Client: My binder covers a lysine- and arginine-rich surface of helix, loops and strands on a SUI1 domain-containing protein from Candida.

The target is: MSTIQNLNAFDPFADTGDSEAQPTNYIHIRIQQRNGRKTLTTVQGVPNEYDLKKILKVLKKDFACNGNIVKDDDLGEVIQLQGDQRTKVSEFLTTQLQLPKKNIKIHGF

The starting 83-residue minibinder is: DERREMLRMADDLEDQLDDFTYRIHRGKFRDKREVRDYARRLYRMFDDFVRRYGGRISEEDMRDLYFDYNSFENDWDDFEEDN

Folding the sequences together gives this model.
Amino acid sequence: MSTIQNLNAFDPFADTGDSEAQPTNYIHIRIQQRNGRKTLTTVQGVPNEYDLKKILKVLKKDFACNGNIVKDDDLGEVIQLQGDQRTKVSEFLTTQLQLPKKNIKIHGF
Amino acid sequence: DERREMLRMADDLEDQLDDFTYRIHRGKFRDKREVRDYARRLYRMFDDFVRRYGGRISEEDMRDLYFDYNSFENDWDDFEEDN
């Protein structure tokens, strides 16, 4: 079994996230309860090439809902939207951002 | 009682923050002055609530209220930049 080697002078294990990583990281769309009867939709894993502040602004306008971006030490920035916006977010990502449906994971159905 | 009053005021503030969000994104304000007057009132209401109850409300309830308030602040900042 061949070992994948990095040509860089860096720690080889720190650079193991090369192009051979398939399946790729998914965009995860989840729902969670807020205090009381309110729910939140979270969107995790949107590729770094996208401007999350612009995306949030459009989502809040299109869905007429509250929303924030929170930073997670492990996962980076996560979009939070008031309510169950899972279907609407999935449609936005595929139709407006042209992201492949195969890369989007909707949880809680 | 005082706790019941606090929770009622928090619910009312949350409802008005949600109403602002709905109206600003659906174009349900008459004019820009109405938007500014509503936002000013929401800032005052939130400030008054925090001054009176900030040390008494649970962390979970306060975090929940802050979610709506932070979203409102960003909507207001966006409105000011665009108008």

Consultant: It meets that surface with its first and third helices. The structures are modelled, so every binding effect here is a prediction, not a measurement.

Client: Rate E14M/D68Y/D78E: helps, hurts, or neutral?

Consultant: Hurts badly, by prediction. Binder Glu14 and Asp68 originally form salt bridges with target Arg34, and Asp78 rests against target Lys57. The variant has no reliable pose, leaving the culprit unclear.

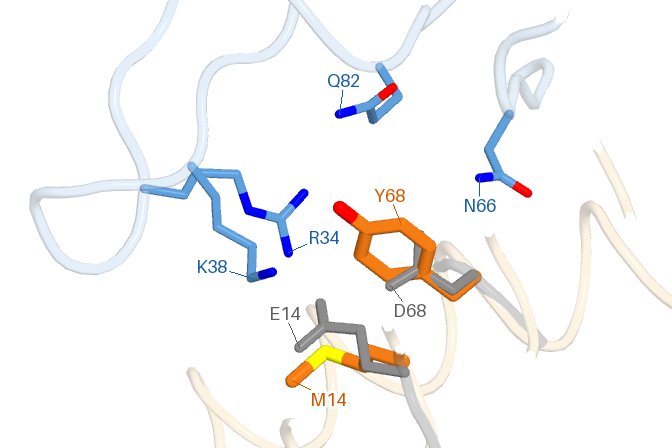
D68Y and E14M near target Arg34, Lys38, Asn66 and Gln82, with old side chains gray, new ones orange and target residues blue. Throughout, dashed lines are the polar contacts of just the one model drawn; some don't hold up in repeat predictions, and the text doesn't count them.

Client: Is E60L/S71L a gain, a loss, or neutral?

Consultant: A large predicted loss, with no convincing placement. In the parent, Glu60 only grazes the target, while Ser71 hydrogen-bonds to target Lys60, Gly67 and Asn68. Replacing that small hydroxyl side chain with leucine is the likelier problem.

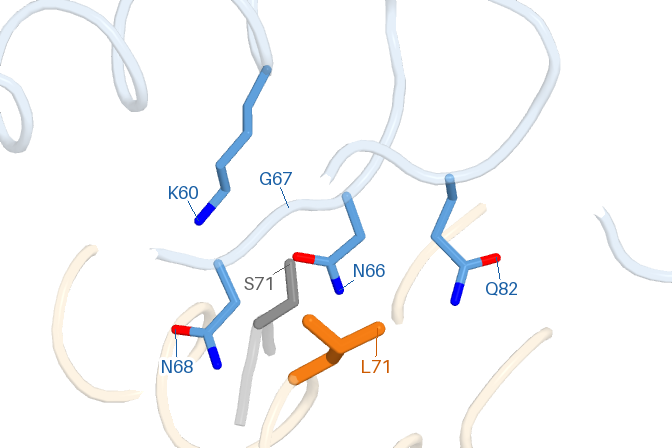
S71L near target Lys60, Asn66, Gly67 and Asn68.

Client: Does Y43I hurt or help binding?

Consultant: It is predicted to help, and becomes the parent. Neither residue at this second-helix position steadily touches the target, so the contacts don't explain the gain.

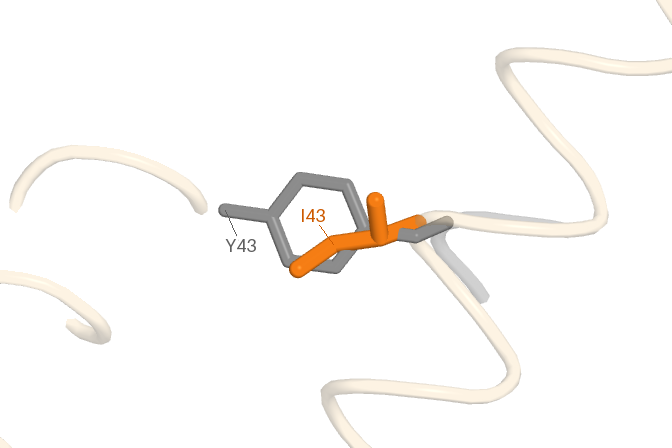
Y43I, with no target residue close enough to draw.

Client: I'm thinking about R8D/H25N/E60R. Worth it?

Consultant: Probably not; predicted binding falls sharply. Binder His25 lies against target Lys60, Lys61 and Ala64, whereas asparagine reaches only Lys61. Binder position 60 also loses a backbone hydrogen bond to target Asn35, and position 8 makes no steady contact. The lost ring may contribute.

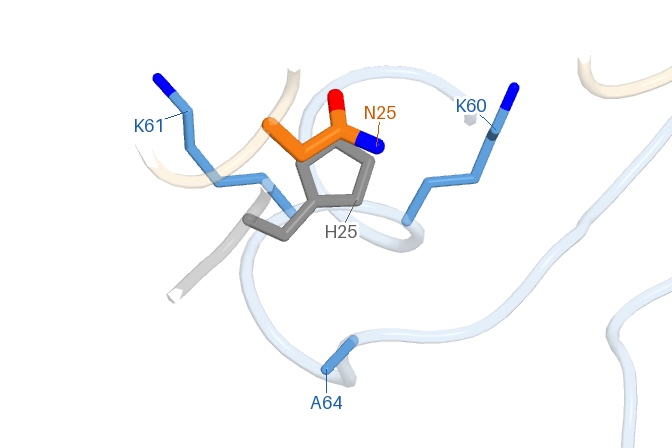
H25N near target Lys60, Lys61 and Ala64.

Client: How would you rate F67D/S71Q?

Consultant: It hurts predicted binding greatly, and no dependable pose emerges. The parent's Phe67 packs against target Arg34, Leu40, Asn66 through Asn68, and Gln80. Aspartate probably cannot replace that broad surface, and glutamine may disrupt binder Ser71's hydrogen bonds.

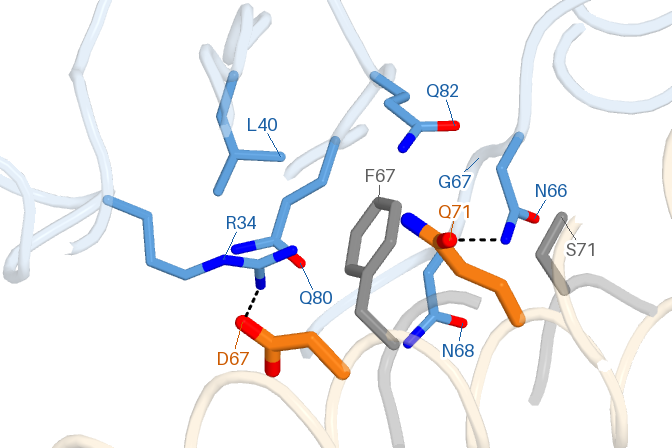
F67D and S71Q near target Arg34, Leu40, Asn66 and Asn68.

Client: Gain, loss, or neutral for D68Y/D78E?

Consultant: A large computed loss. Binder Asp68 trades a salt bridge to target Lys38 and a hydrogen bond to target Asn66 for tyrosine contacts with target Gln82. Binder Glu78 only brushes target Lys57. Removing an acid from this basic patch is a plausible cause.

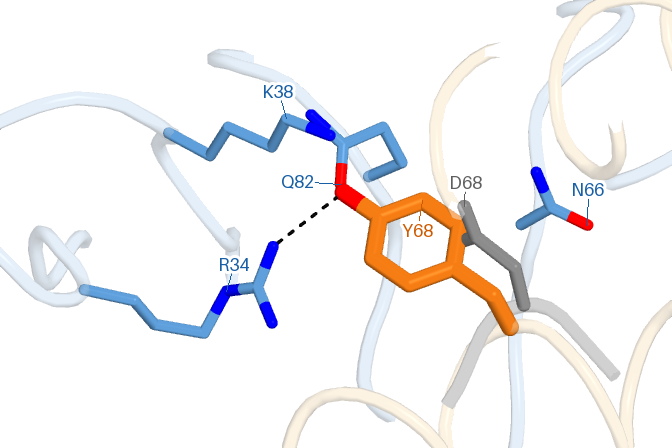
D68Y near target Arg34, Lys38, Asn66 and Gln82.

Client: Say whether E14M/D75T hurts or helps.

Consultant: It helps in the model, and both mutations carry forward. Binder Met14 gives up a salt bridge to target Lys38 for a glancing contact, and Thr75 hydrogen-bonds to target Lys60 in place of another. The contacts don't explain the gain, but those bridges appear dispensable.

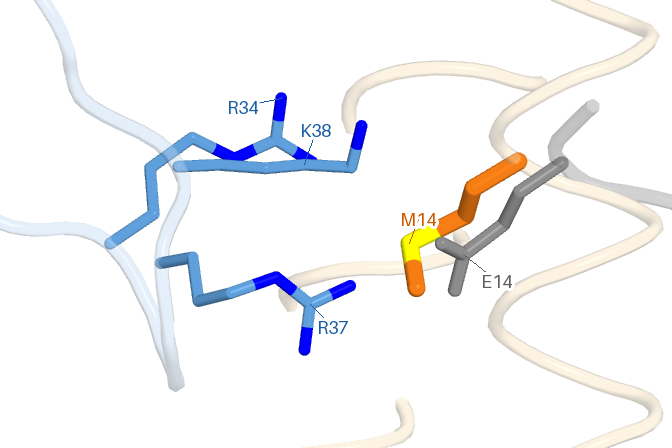
E14M near target Arg34, Arg37 and Lys38.

Client: Is T21Y/T75E worth making?

Consultant: Probably not; binding is expected to drop steeply. The parent's Thr21 fits against target Cys65 and hydrogen-bonds to target Asn66. Tyrosine may be too bulky there, though without a trustworthy pose I can't exclude T75E.

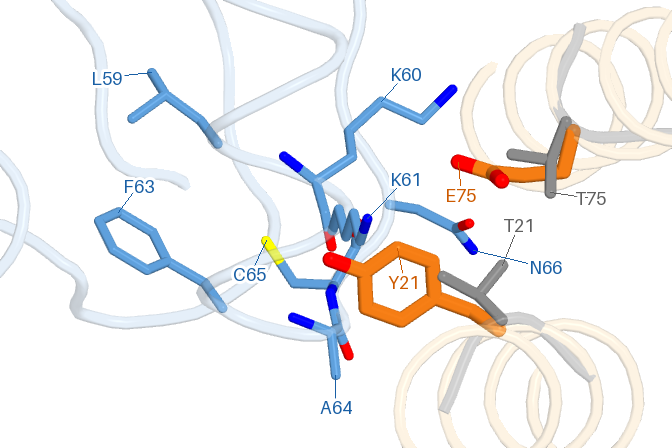
T21Y and T75E laid onto the parent's pose, near target Lys60, Cys65 and Asn66.

Client: Rate D18Q/Y22I/F72L for me.

Consultant: It hurts predicted binding. Binder position 18 loses its salt bridge to target Lys38 and hydrogen bond to target Asn66, reaching target Gln82 instead. Binder positions 22 and 72 have little contact to lose, so the missing charge is my suspect.

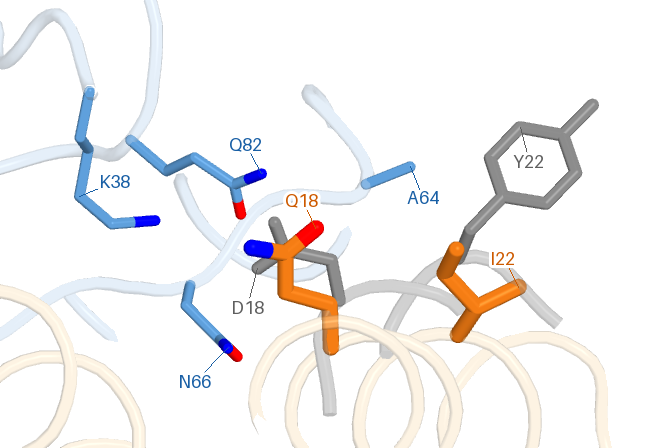
D18Q and Y22I near target Lys38, Ala64, Asn66 and Gln82.

Client: How would you label D64Q/F72Y?

Consultant: A large predicted loss. Binder Gln64 hydrogen-bonds to target Arg34 but lacks aspartate's salt bridge and its packing against target Asn35. Either ring at binder position 72 just skims target Asn66. Again, charge seems important.

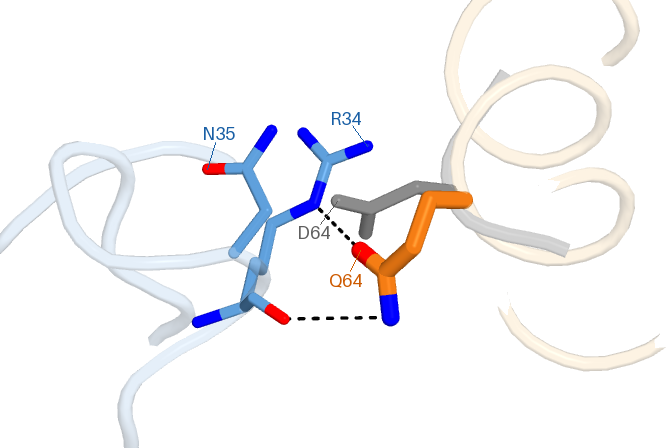
D64Q near target Arg34 and Asn35.

Client: Does Y22R/V35I/E81A hurt or help?

Consultant: Neither, by prediction, so the parent stays. Binder position 22 still only grazes target Ala64, and the other sites have no steady contact before or after.

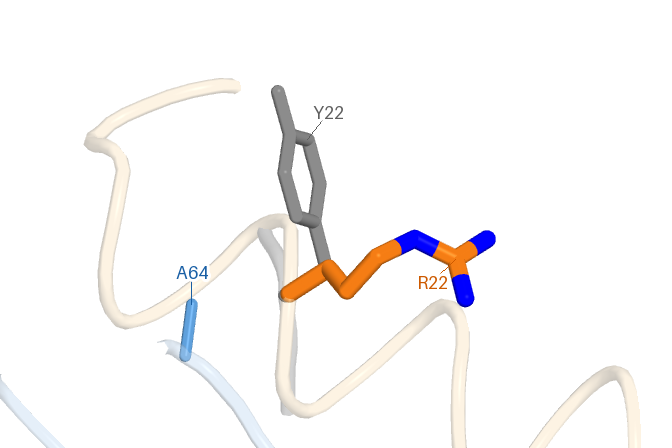
Y22R near target Ala64.

Client: Would T21M/R26T/F67T be worthwhile?

Consultant: Probably not; modelled binding falls heavily, with no reliable pose. It replaces the binder's snug Thr21, its Phe67 ring, and Arg26, which hydrogen-bonds to the target backbone at Lys61 and Asp62. Any of these could matter.

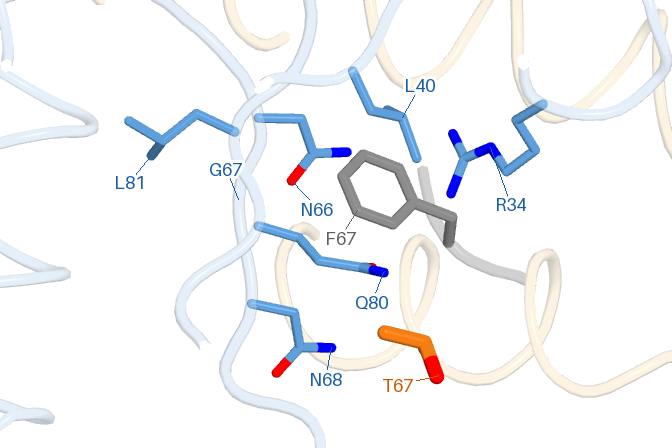
F67T near target Arg34, Leu40, Asn68 and Gln80.

Client: D68Y alone: helps, hurts, or neutral?

Consultant: Hurts severely in the prediction. Tyrosine hydrogen-bonds to target Lys38 and Gln82, but loses aspartate's salt bridge, here with target Arg34, and its hydrogen bond to target Asn66. Binder Asp18's bridge to target Lys38 goes too. This mutation suffices for the loss, suggesting the site prefers a compact acid.

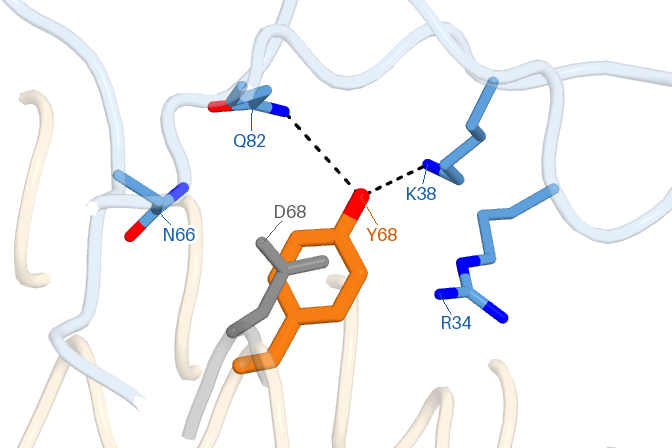
D68Y beside target Arg34, Lys38, Asn66 and Gln82.

Client: Label H25Y as gain, loss, or neutral.

Consultant: Neutral for predicted binding, so it isn't adopted. Tyrosine covers target Lys60, Lys61 and Ala64 as histidine does, suggesting either ring serves.

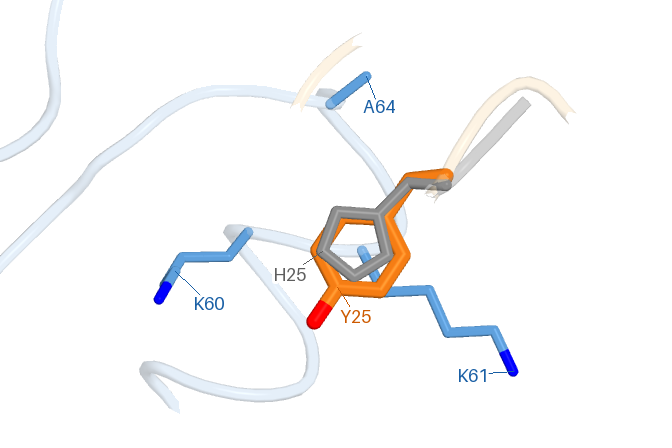
H25Y near target Lys60, Lys61 and Ala64.

Client: Does D18E/H25Y/Y66L help or hurt?

Consultant: It helps predicted binding and becomes the parent. Binder Glu18 keeps the bridge to target Lys38, adds one to target Arg34, and hydrogen-bonds to target Gln82 instead of Asn66. Binder Tyr25 preserves the ring contacts, while position 66 still has no steady contact. Longer reach with the charge retained may explain it, but D18E isn't isolated.

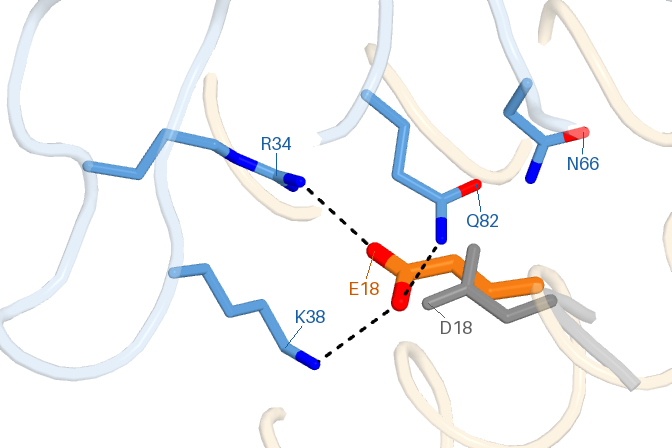
D18E near target Arg34, Lys38, Asn66 and Gln82.

Client: I'm considering L17F/Y25L. Worth it?

Consultant: Probably not; binding is predicted to fall. Binder position 17 loses its backbone hydrogen bond to target Asn66, and Leu25 misses target Lys61, which the ring reaches. Either could contribute.

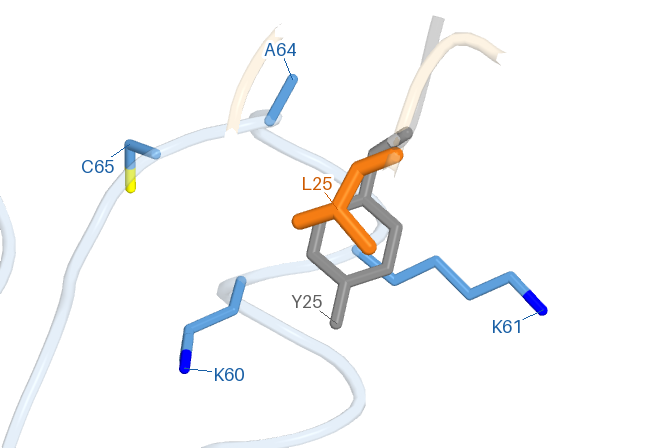
Y25L near target Lys60, Lys61, Ala64 and Cys65.

Client: What's your rating of L17V/Y25Q/S71Y?

Consultant: It hurts computed binding greatly. On the binder, Tyr71 lacks serine's hydrogen bonds to target Asn66 and Gly67, Val17 loses steady contact, and Gln25 leaves target Lys60. Binder Glu18 also loses its bridge to target Arg34, perhaps because tyrosine's bulk shifts the interface.

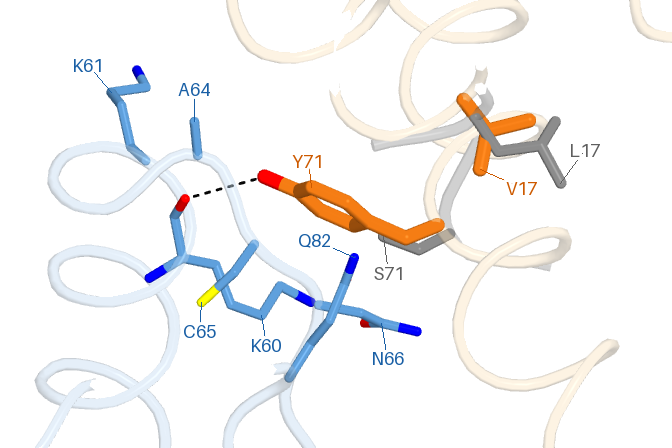
S71Y and L17V, with the parent laid onto the new pose, near target Lys60, Cys65 and Asn66.

Client: And T21S/S71Q: gain, loss, or neutral?

Consultant: A large predicted loss. Binder Ser21 keeps the hydrogen bond to target Asn66 but, lacking threonine's methyl, no longer packs against target Cys65. Binder Gln71 loses the hydrogen bonds to target Asn66 and Gly67. Polarity alone seems insufficient without the fit.

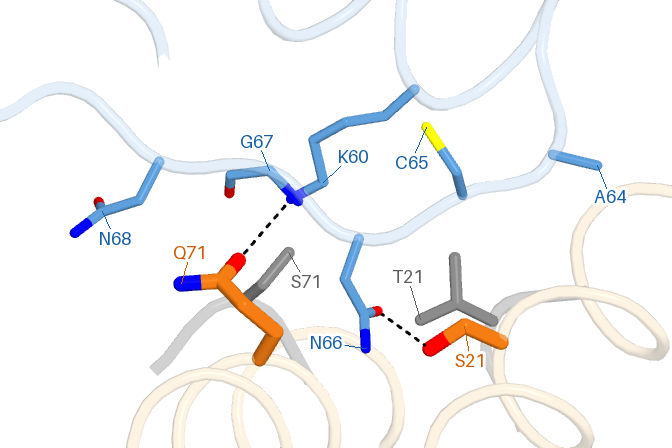
S71Q and T21S near target Lys60, Cys65, Asn66 and Gly67.

Client: Which design comes out best?

Consultant: The one carrying E14M/D18E/H25Y/Y43I/Y66L/D75T. Its predicted binding is far better than the start's, and its interface is confidently modelled.

Its sequence is: DERREMLRMADDLMDQLEDFTYRIYRGKFRDKREVRDYARRLIRMFDDFVRRYGGRISEEDMRDLLFDYNSFENTWDDFEEDN

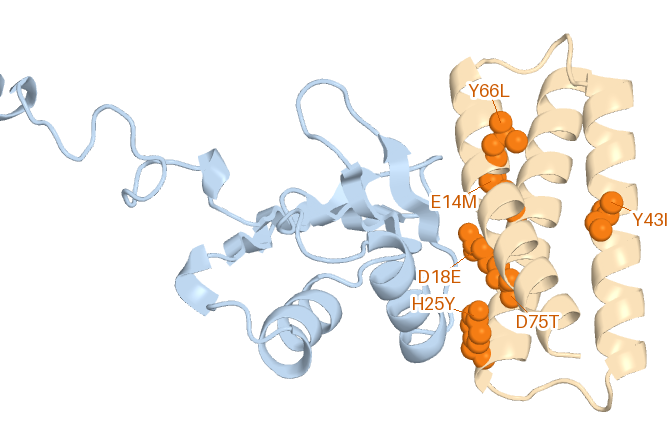
The final complex, with the target pale blue, the binder pale orange and side chains that differ from the start as orange spheres.

Client: So what does this target want from a binder?

Consultant: The predictions favor acids facing target Arg34 and Lys38: glutamate at binder position 18 and aspartates at 64 and 68. Around target Cys65 through Asn68, they favor the binder's broad Phe67 ring alongside small, hydrogen-bonding Ser71 and Thr21. Histidine or tyrosine at binder position 25 suits target Lys60, Lys61 and Ala64, while binder positions 14 and 75 need no charge.

On the binder, they argue against neutralizing the central acids, enlarging Ser71 or Thr21, and removing the rings at 25 and 67. Of those warnings, only D68Y rests on a single mutation; the others are inferred from combinations.